# Mutational analysis of a nanobody designed against a bacterial phosphoesterase

The nanobody covered a surface of strands, loops and the edge of a helix on a phosphoesterase from a Deltaproteobacteria bacterium, where hydrophobic side chains lay among charged ones. All structures and binding outcomes described here were computed, and none was measured.

Target sequence: MTSLRVGVLADTHGLLGDDTLAALAGSDAILHAGDIGDEALLDELRRIAPVVAVVGNGDPELTDRYPWEQRVELGGARILLCHWYDNFGKIHPSVARELADWQPHALVYGHTHEVVNERSEGCLRFNPGYAGPAAPGRRRSVGRLTVQGPAIEGEILWLDPEPASRPGGLNANGP

Starting nanobody: QVQLQESGGGLVQPGGSLRLSCAASGTTSGIDVAGWYRQAPGKERELVASILSDGITNYAESVEGRFTISRDNVKNTLYLQMNSLKPEDTAMYYCRDLNSNSWGQGTQVTVSS

Predicted structure:
């Protein structure tokens, strides 16, 4: 039995590049964790796979068509999809309640533009990072979940190369 | 645990129509996120149409306007209405339930004169 491959992205802010599409190729399903920017980019993603999307704080015009949070069951796993879980150290109470009540195997979110791929209390915490327009000091990424439920493993797929190391060995982790 | 059975394939002339059915059994949640895929000989399996839990549908460009995916939640059955069939639509057609990651065994569609 093969695993289910789930493409994950967030914070596209109205732009969907060819490199983003190439990184998501071969996905069985795609999750968009909000701040979509332009609904039309979801149509481009749907050419690859079925897409589940939530809105972010940058999508006020889409709130009538897409939810703020979505319970998703894929490949035998429960996945909670939302945009705003961690607002720079402040946890959203609604999402905290869903984690307790539904006990998902993974929480997929965005907002902070920072990659997260870690397990806490039996739940994978996954933020695919920033997939929007190129900007100085920003390293773009998407994510991949490999699901063979209830097991879920996450991977960050960088769209931009790792910054060069500084002379003298000082290691500057990407943006 | 989830079992999917396709039916409705067959031989049809160009311009004809077929309706594929995919009956799901052994499920407690029914068909939720699902799709129809096809595979022609020597080609990779490709997504033809998909439907989400909220009913949003999407189609491959090659079939848009000709095929319609639908779902009957009472019968736990997924459908693909295929109109204006072309020889290029000849393939084995599969349904997939993404919640359980289950595939049907396939039903052959052959479009030739």
């Amino acid at each position: 039995m093969t695993s289910l491959r789930v493409g994950v992205l967030a914070d596209t802010h109205g732009l969907l590049g060819d490199d983003t599409l190439a990184a998501l190729a071969g996905s069985d399903a795609i999750l968009h964790a909000g701040d979509i920017g332009d609904e039309a980019l979801l149509d481009e993603l749907r050419r690859i796979a079925p897409v589940v999307a939530v809105v972010g704080n940058g999508d006020p015009e889409l709130t009538d068509r897409y939810p703020w949070e979505q319970r998703v069951e894929l490949g035998g796993a429960r996945i909670l999809l939302c945009h705003w879980y961690d607002n720079f150290g402040k946890i959203h109470p609604s999402v905290a309640r869903e984690l307790a009540d539904w006990q998902p195997h993974a929480l997929v979110y965005g907002h902070t533009h920072e990659v997260v791929n870690e397990r806490s209390e039996g739940c994978l915490r996954f933020n695919p990072g920033y997939a929007g327009p190129a900007a100085p000091g920003r390293r773009r990424s998407v994510g991949r979940l490999t699901v063979q439920g209830p097991a879920i493993e996450g991977e960050i797929l960088w769209l931009d190369p790792e910054p060069a190391s500084r002379p003298g060995g000082l290691n500057a982790n990407g943006p | 645990q989830v079992q999917l059975q396709e039916s409705g394939g067959g031989l049809v002339q160009p311009g004809g129509s077929l309706r594929l059915s995919c009956a799901a059994s052994g499920t407690t949640s029914g068909i939720d996120v699902a799709g129809w895929y096809r595979q022609a000989p020597g080609k990779e399996r490709e997504l033809v149409a998909s439907i989400l839990s909220d009913g949003i549908t999407n189609y491959a460009e090659s079939v848009e306007g000709r095929f319609t995916i639908s779902r009957d939640n009472v019968k736990n059955t997924l459908y693909l209405q295929m109109n204006s069939l072309k020889p290029e639509d000849t393939a084995m057609y599969y349904c997939r339930d993404l919640n359980s990651n289950s595939w049907g065994q396939g039903t052959q569609v052959t479009v030739s004169s």

Residues were numbered sequentially along each chain, without an antibody numbering scheme. In the starting model, the binder's CDR2 and nearby framework lay against target Arg46, Arg47 and Ala49 to Val51. Its CDR3 reached target Thr2, Leu4, Asp28, Glu73, Gly75 and Gly76. Each candidate was built from and compared with the baseline, the best design up to that point.

1. I56T replaced a CDR2 isoleucine that only grazed target Arg46. Predicted affinity was essentially unchanged, and the baseline stood. Binder Thr56 made no lasting contact, while binder Asn99 exchanged packing on target Glu73 for a hydrogen bond to its backbone. The isoleucine had probably contributed little.

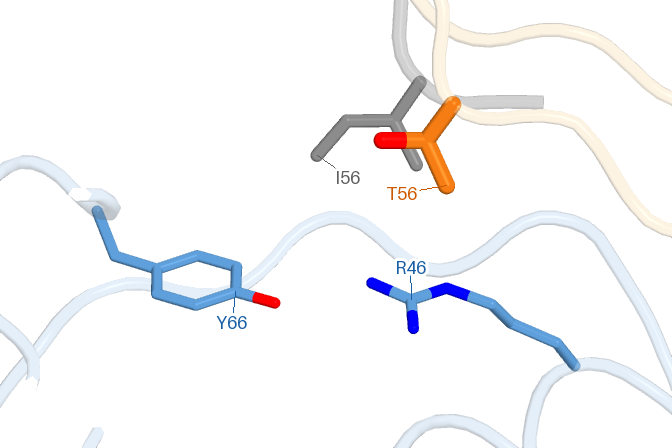
I56T is shown near target Arg46 and Tyr66, with the old side chain gray, the new one orange and target residues blue. Dashes in these pictures mark polar contacts in a single prediction; only those that persist from model to model count as bonds in the text.

2. S50T+L98R altered a CDR2 serine resting on target Pro50 and a CDR3 leucine that packed against target Asp28 and shared a backbone hydrogen bond with target Gly75. The candidate was a much poorer predicted binder. No reliable pose emerged, so contacts could not explain the loss, and neither mutation could be singled out.

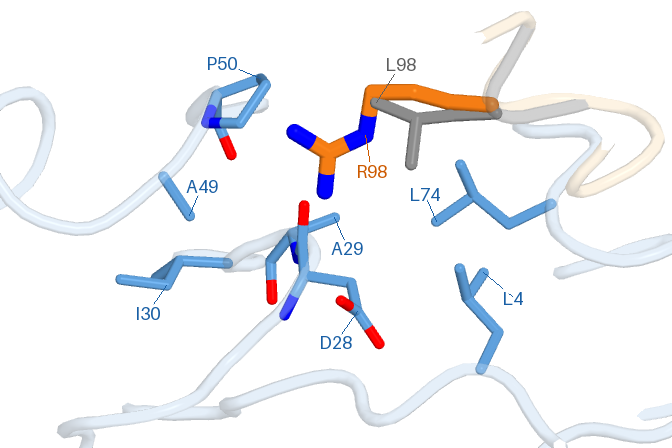
L98R, laid onto the earlier design's pose, is shown with target Leu4, Asp28, Ala29, Ile30, Ala49, Pro50 and Leu74.

3. L98I changed only the leucine that met target Asp28 and Gly75. Predicted affinity was lower. Binder Ile98 lay against target Pro50 and kept neither original contact. Because the two residues are isomers, shape was the likely cause: branching next to the backbone may have prevented the loop from seating as before.

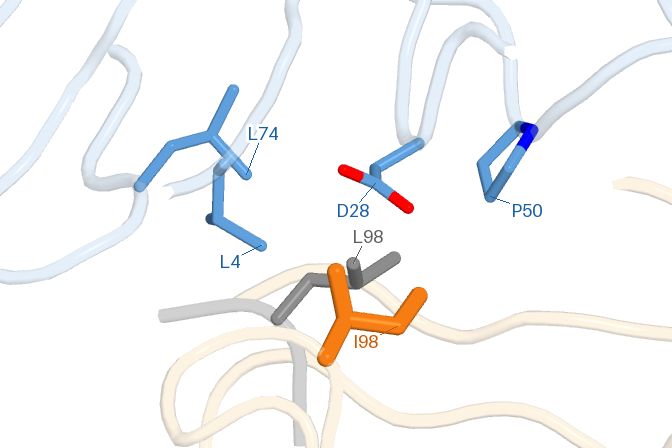
L98I is shown with target Leu4, Asp28, Pro50 and Leu74.

4. L98H put a polar ring in place of the same leucine beside target Asp28 and Gly75. Predicted affinity was far lower, and the complex could not be modelled with confidence. Together with the isoleucine result, this suggested that the site favored both the shape and the hydrophobicity of leucine.

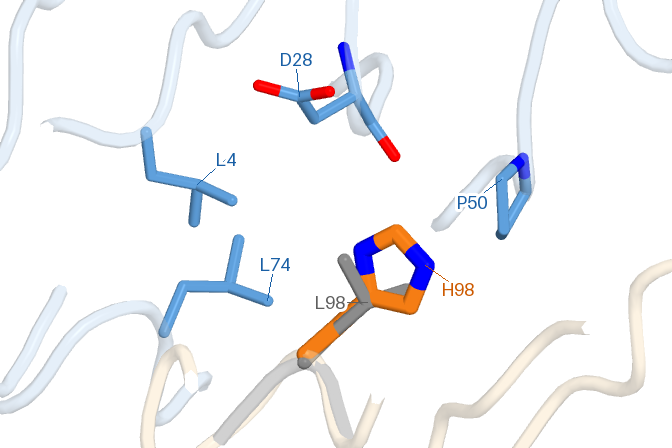
L98H is shown among target Leu4, Asp28, Pro50 and Leu74.

5. D32N+N58S neutralized a CDR1 aspartate with no stable target contact and shortened a CDR2 asparagine lying against target Arg46. This was a much better predicted binder and became the baseline. Binder Asn32 still lacked a steady contact, and Ser58 stayed against target Arg46. Elsewhere, binder Val33 gained packing on target Leu74, and binder Asn99 gained hydrogen bonds to target Glu73 and the Gly76 backbone. Removing a negative charge may have eased the approach to target Glu73, although the two mutations were not separated.

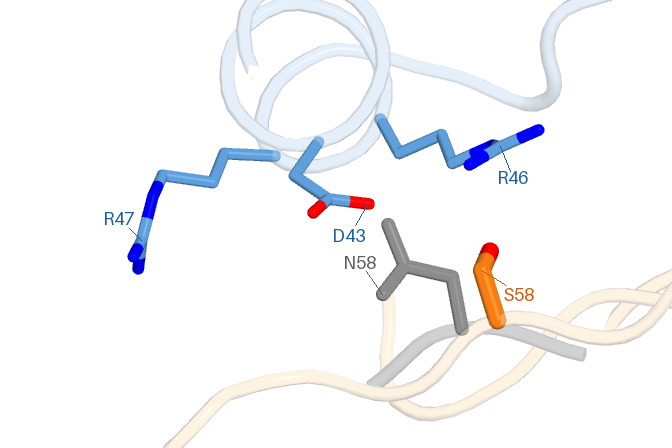
N58S is shown with target Asp43, Arg46 and Arg47.

6. V33A+S50I trimmed the CDR1 valine on target Leu74 and enlarged the serine on target Pro50. Predicted affinity fell sharply, and no dependable binding arrangement was found. Lost hydrophobic contact at the first position and crowding at the second were both plausible causes.

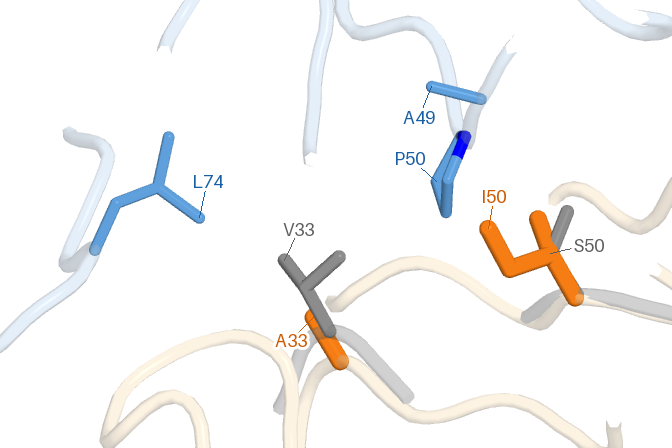
V33A+S50I, laid onto the earlier design's pose, is shown with target Ala49, Pro50 and Leu74.

7. I31F introduced an aromatic ring at a CDR1 position with no persistent target contact. Predicted affinity was higher, and the mutation joined the baseline. Binder Phe31 made no steady contact either, so the interface did not explain the gain. An effect on the loop's conformation was one possibility.

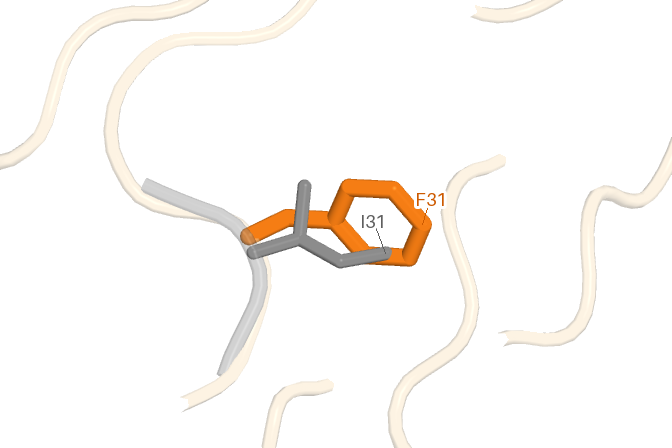
I31F is shown with no target residue close enough to be drawn.

8. R96H+N99W changed two CDR3 residues. The arginine had formed a salt bridge with target Asp28, and the asparagine had hydrogen-bonded to target Glu73, Gly75 and Gly76. The result was a poorer predicted binder. Binder His96 merely brushed target Leu4 and Asp28. Binder Trp99 kept the backbone bonds and spread over target Glu73, Leu74, Gly76 and Ala77, but lacked the asparagine's side-chain bonds. CDR2 also lost contacts with target Tyr66 and Gln70. The added packing apparently did not compensate for these losses.

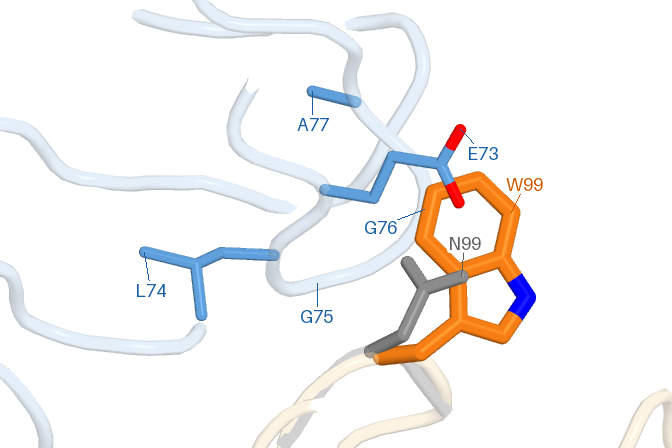
N99W is shown with target Glu73, Leu74, Gly75, Gly76 and Ala77.

9. S50V+L98F enlarged the serine on target Pro50 and the leucine that by then touched target Leu4 as well as Asp28 and Gly75. Predicted affinity was much lower. Both new side chains rested on target Pro50, and binder Phe98 kept its backbone bond but left target Leu4 and Asp28. CDR2 contacts with target Val51 and Gln70 disappeared, suggesting that extra bulk around the proline had shifted the binder.

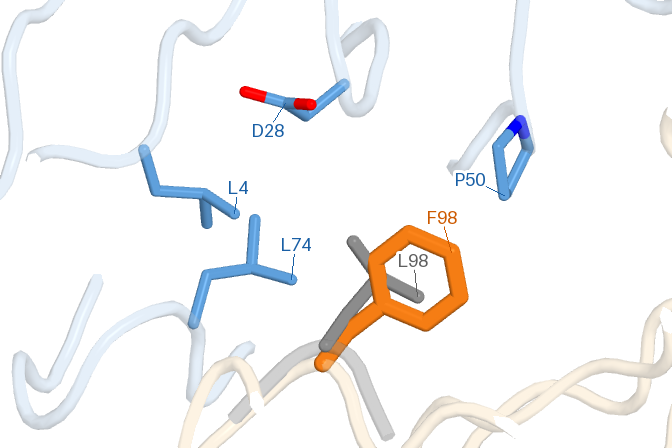
L98F is shown with target Leu4, Asp28, Pro50 and Leu74.

10. S50I+S58Y replaced the CDR2 serines lying against target Pro50 and Arg46, respectively. This candidate was a far poorer predicted binder. Each new residue kept its partner, but binder Leu47 lost target Ala49 and Pro50, and binder Leu52 lost target Val51. One or both larger side chains probably held their neighbors away from the surface.

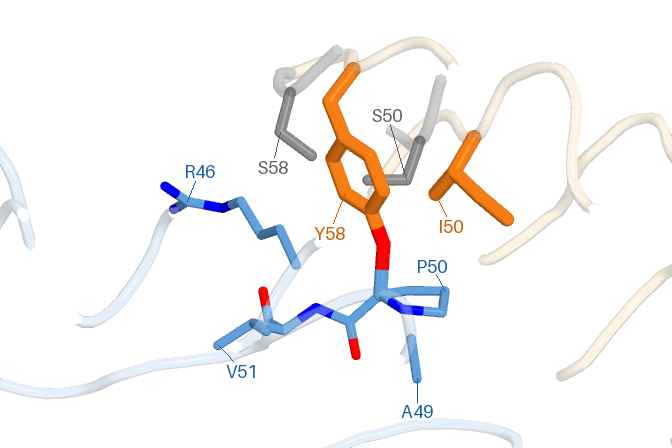
S50I+S58Y is shown with target Arg46, Ala49, Pro50 and Val51.

11. N32D+R96Q restored aspartate where asparagine lightly touched target Glu73, and removed the arginine paired with target Asp28. A large drop in predicted affinity followed. Binder Asp32 had no stable contact, and Gln96 only skimmed target Leu4. The salt bridge was gone, and binder Asn99 bonded to the backbone of target Glu73 instead of its side chain. Both mutations made the binder more negative near acidic target residues, so either could have contributed.

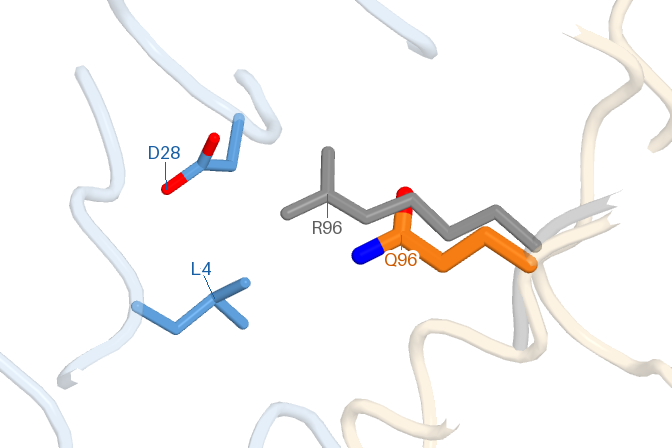
R96Q is shown with target Leu4 and Asp28.

12. V33H exchanged the valine on target Leu74 for histidine. Predicted affinity was far lower. Binder His33 made only glancing contacts with target Val52, Val72, Glu73 and Leu74, and binder Asn99 lost its side-chain bonds to target Glu73 and Gly76. The larger, polar ring seemed ill suited to this mostly hydrophobic patch and may have displaced CDR3.

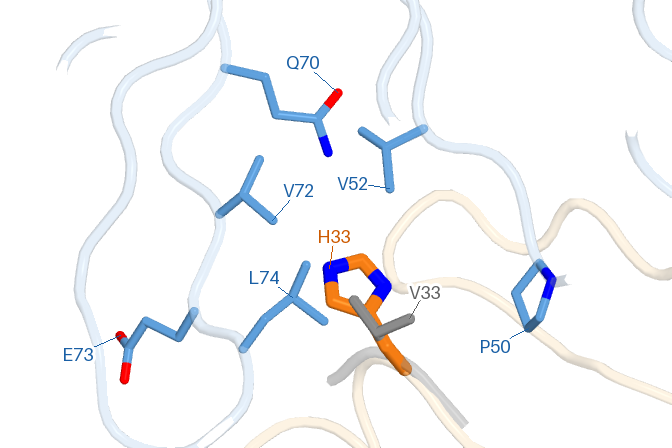
V33H is shown with target Pro50, Val52, Gln70, Val72, Glu73 and Leu74.

13. L52T+I56V shortened two CDR2 residues, a leucine on target Val51 and Val52 and an isoleucine then resting on target Tyr66. Predicted affinity stayed about level, and the baseline was retained. Binder Thr52 met target Pro50 and Val52, and binder Val56 met target Arg46. Binder Leu47 left target Pro50, and binder Asn99 lost its side-chain bond to target Gly76. Gains and losses may have roughly cancelled.

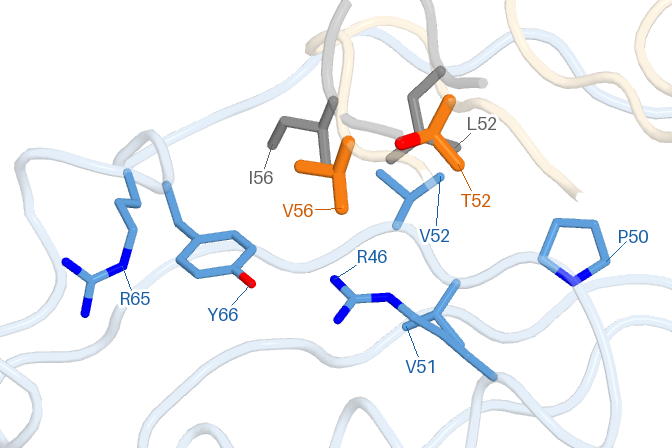
L52T+I56V is shown with target Arg46, Pro50, Val51, Val52, Arg65 and Tyr66.

14. N99M replaced the asparagine whose side chain bonded to target Glu73 and the Gly76 backbone. It gave a poorer predicted binder. Methionine preserved the packing on target Glu73 and the backbone pairing with Gly75 and Gly76, but not the side-chain bonds. Contacts with target Pro50, Val51 and Gln70 were also lost elsewhere. As with tryptophan, hydrophobic contact appeared to be an inadequate substitute for the amide.

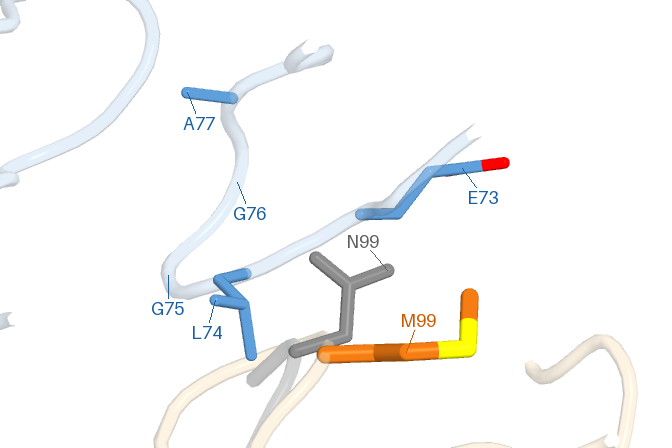
N99M is shown with target Glu73, Leu74, Gly75, Gly76 and Ala77.

15. L52V shortened the binder leucine that lay on target Val51 and Val52. Predicted affinity was higher, and the candidate became the baseline. The new valine touched only target Val52. Binder Asn32 now packed against target Glu73 and bonded to its backbone, while binder Ser53 traded a hydrogen bond with target Gln70 for packing. A smaller hydrophobic residue may have let CDR1 settle closer. Similarly sized threonine had brought no gain, perhaps because of its polarity or the accompanying I56V.

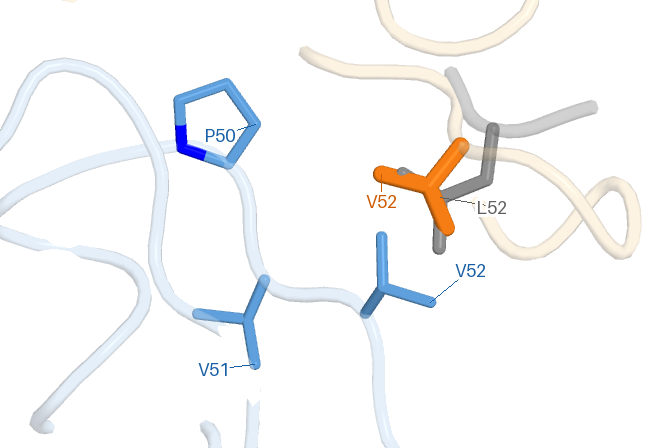
L52V is shown with target Pro50, Val51 and Val52.

The best design carried I31F+D32N+L52V+N58S. It was a much better predicted binder than the starting nanobody, and its interface was modelled with confidence.

Final nanobody: QVQLQESGGGLVQPGGSLRLSCAASGTTSGFNVAGWYRQAPGKERELVASIVSDGITSYAESVEGRFTISRDNVKNTLYLQMNSLKPEDTAMYYCRDLNSNSWGQGTQVTVSS

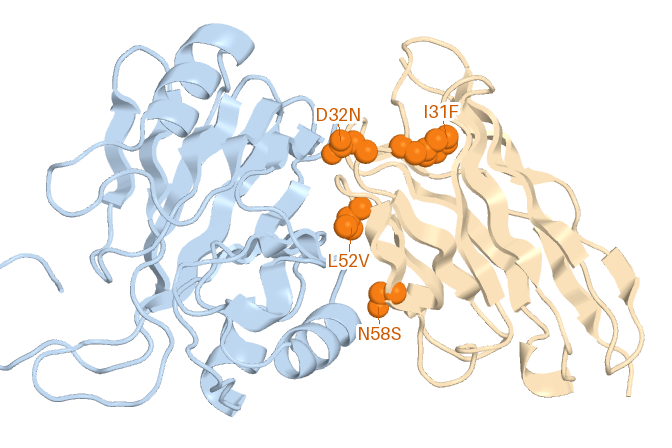
The whole final complex is shown with the target pale blue, the binder pale orange and the side chains that differ from the start as orange spheres.

The predictions favored a CDR3 anchored by Arg96, Leu98 and Asn99. Binder Leu98 fitted against target Leu4, Asp28 and Leu74, where even its isomer fared worse. Binder Asn99 supplied side-chain hydrogen bonds along target Glu73 to Gly76 that larger hydrophobic residues did not. Binder Arg96 formed the salt bridge with target Asp28, although it was never mutated alone. In CDR1, the preferred combination was a compact hydrophobic Val33 on target Leu74, a neutral Asn32 beside target Glu73 and, for reasons the contacts did not reveal, Phe31.

In CDR2, the predictions favored small side chains: valine at binder position 52, and serines at 50 and 58 facing target Pro50 and Arg46. Binder position 56 tolerated the modest changes tried. The predictions weighed against a polar ring at binder position 33 or 98 and, on the evidence of paired mutations only, against branched bulk at position 50 and a more negative binder surface opposite target Asp28 and Glu73.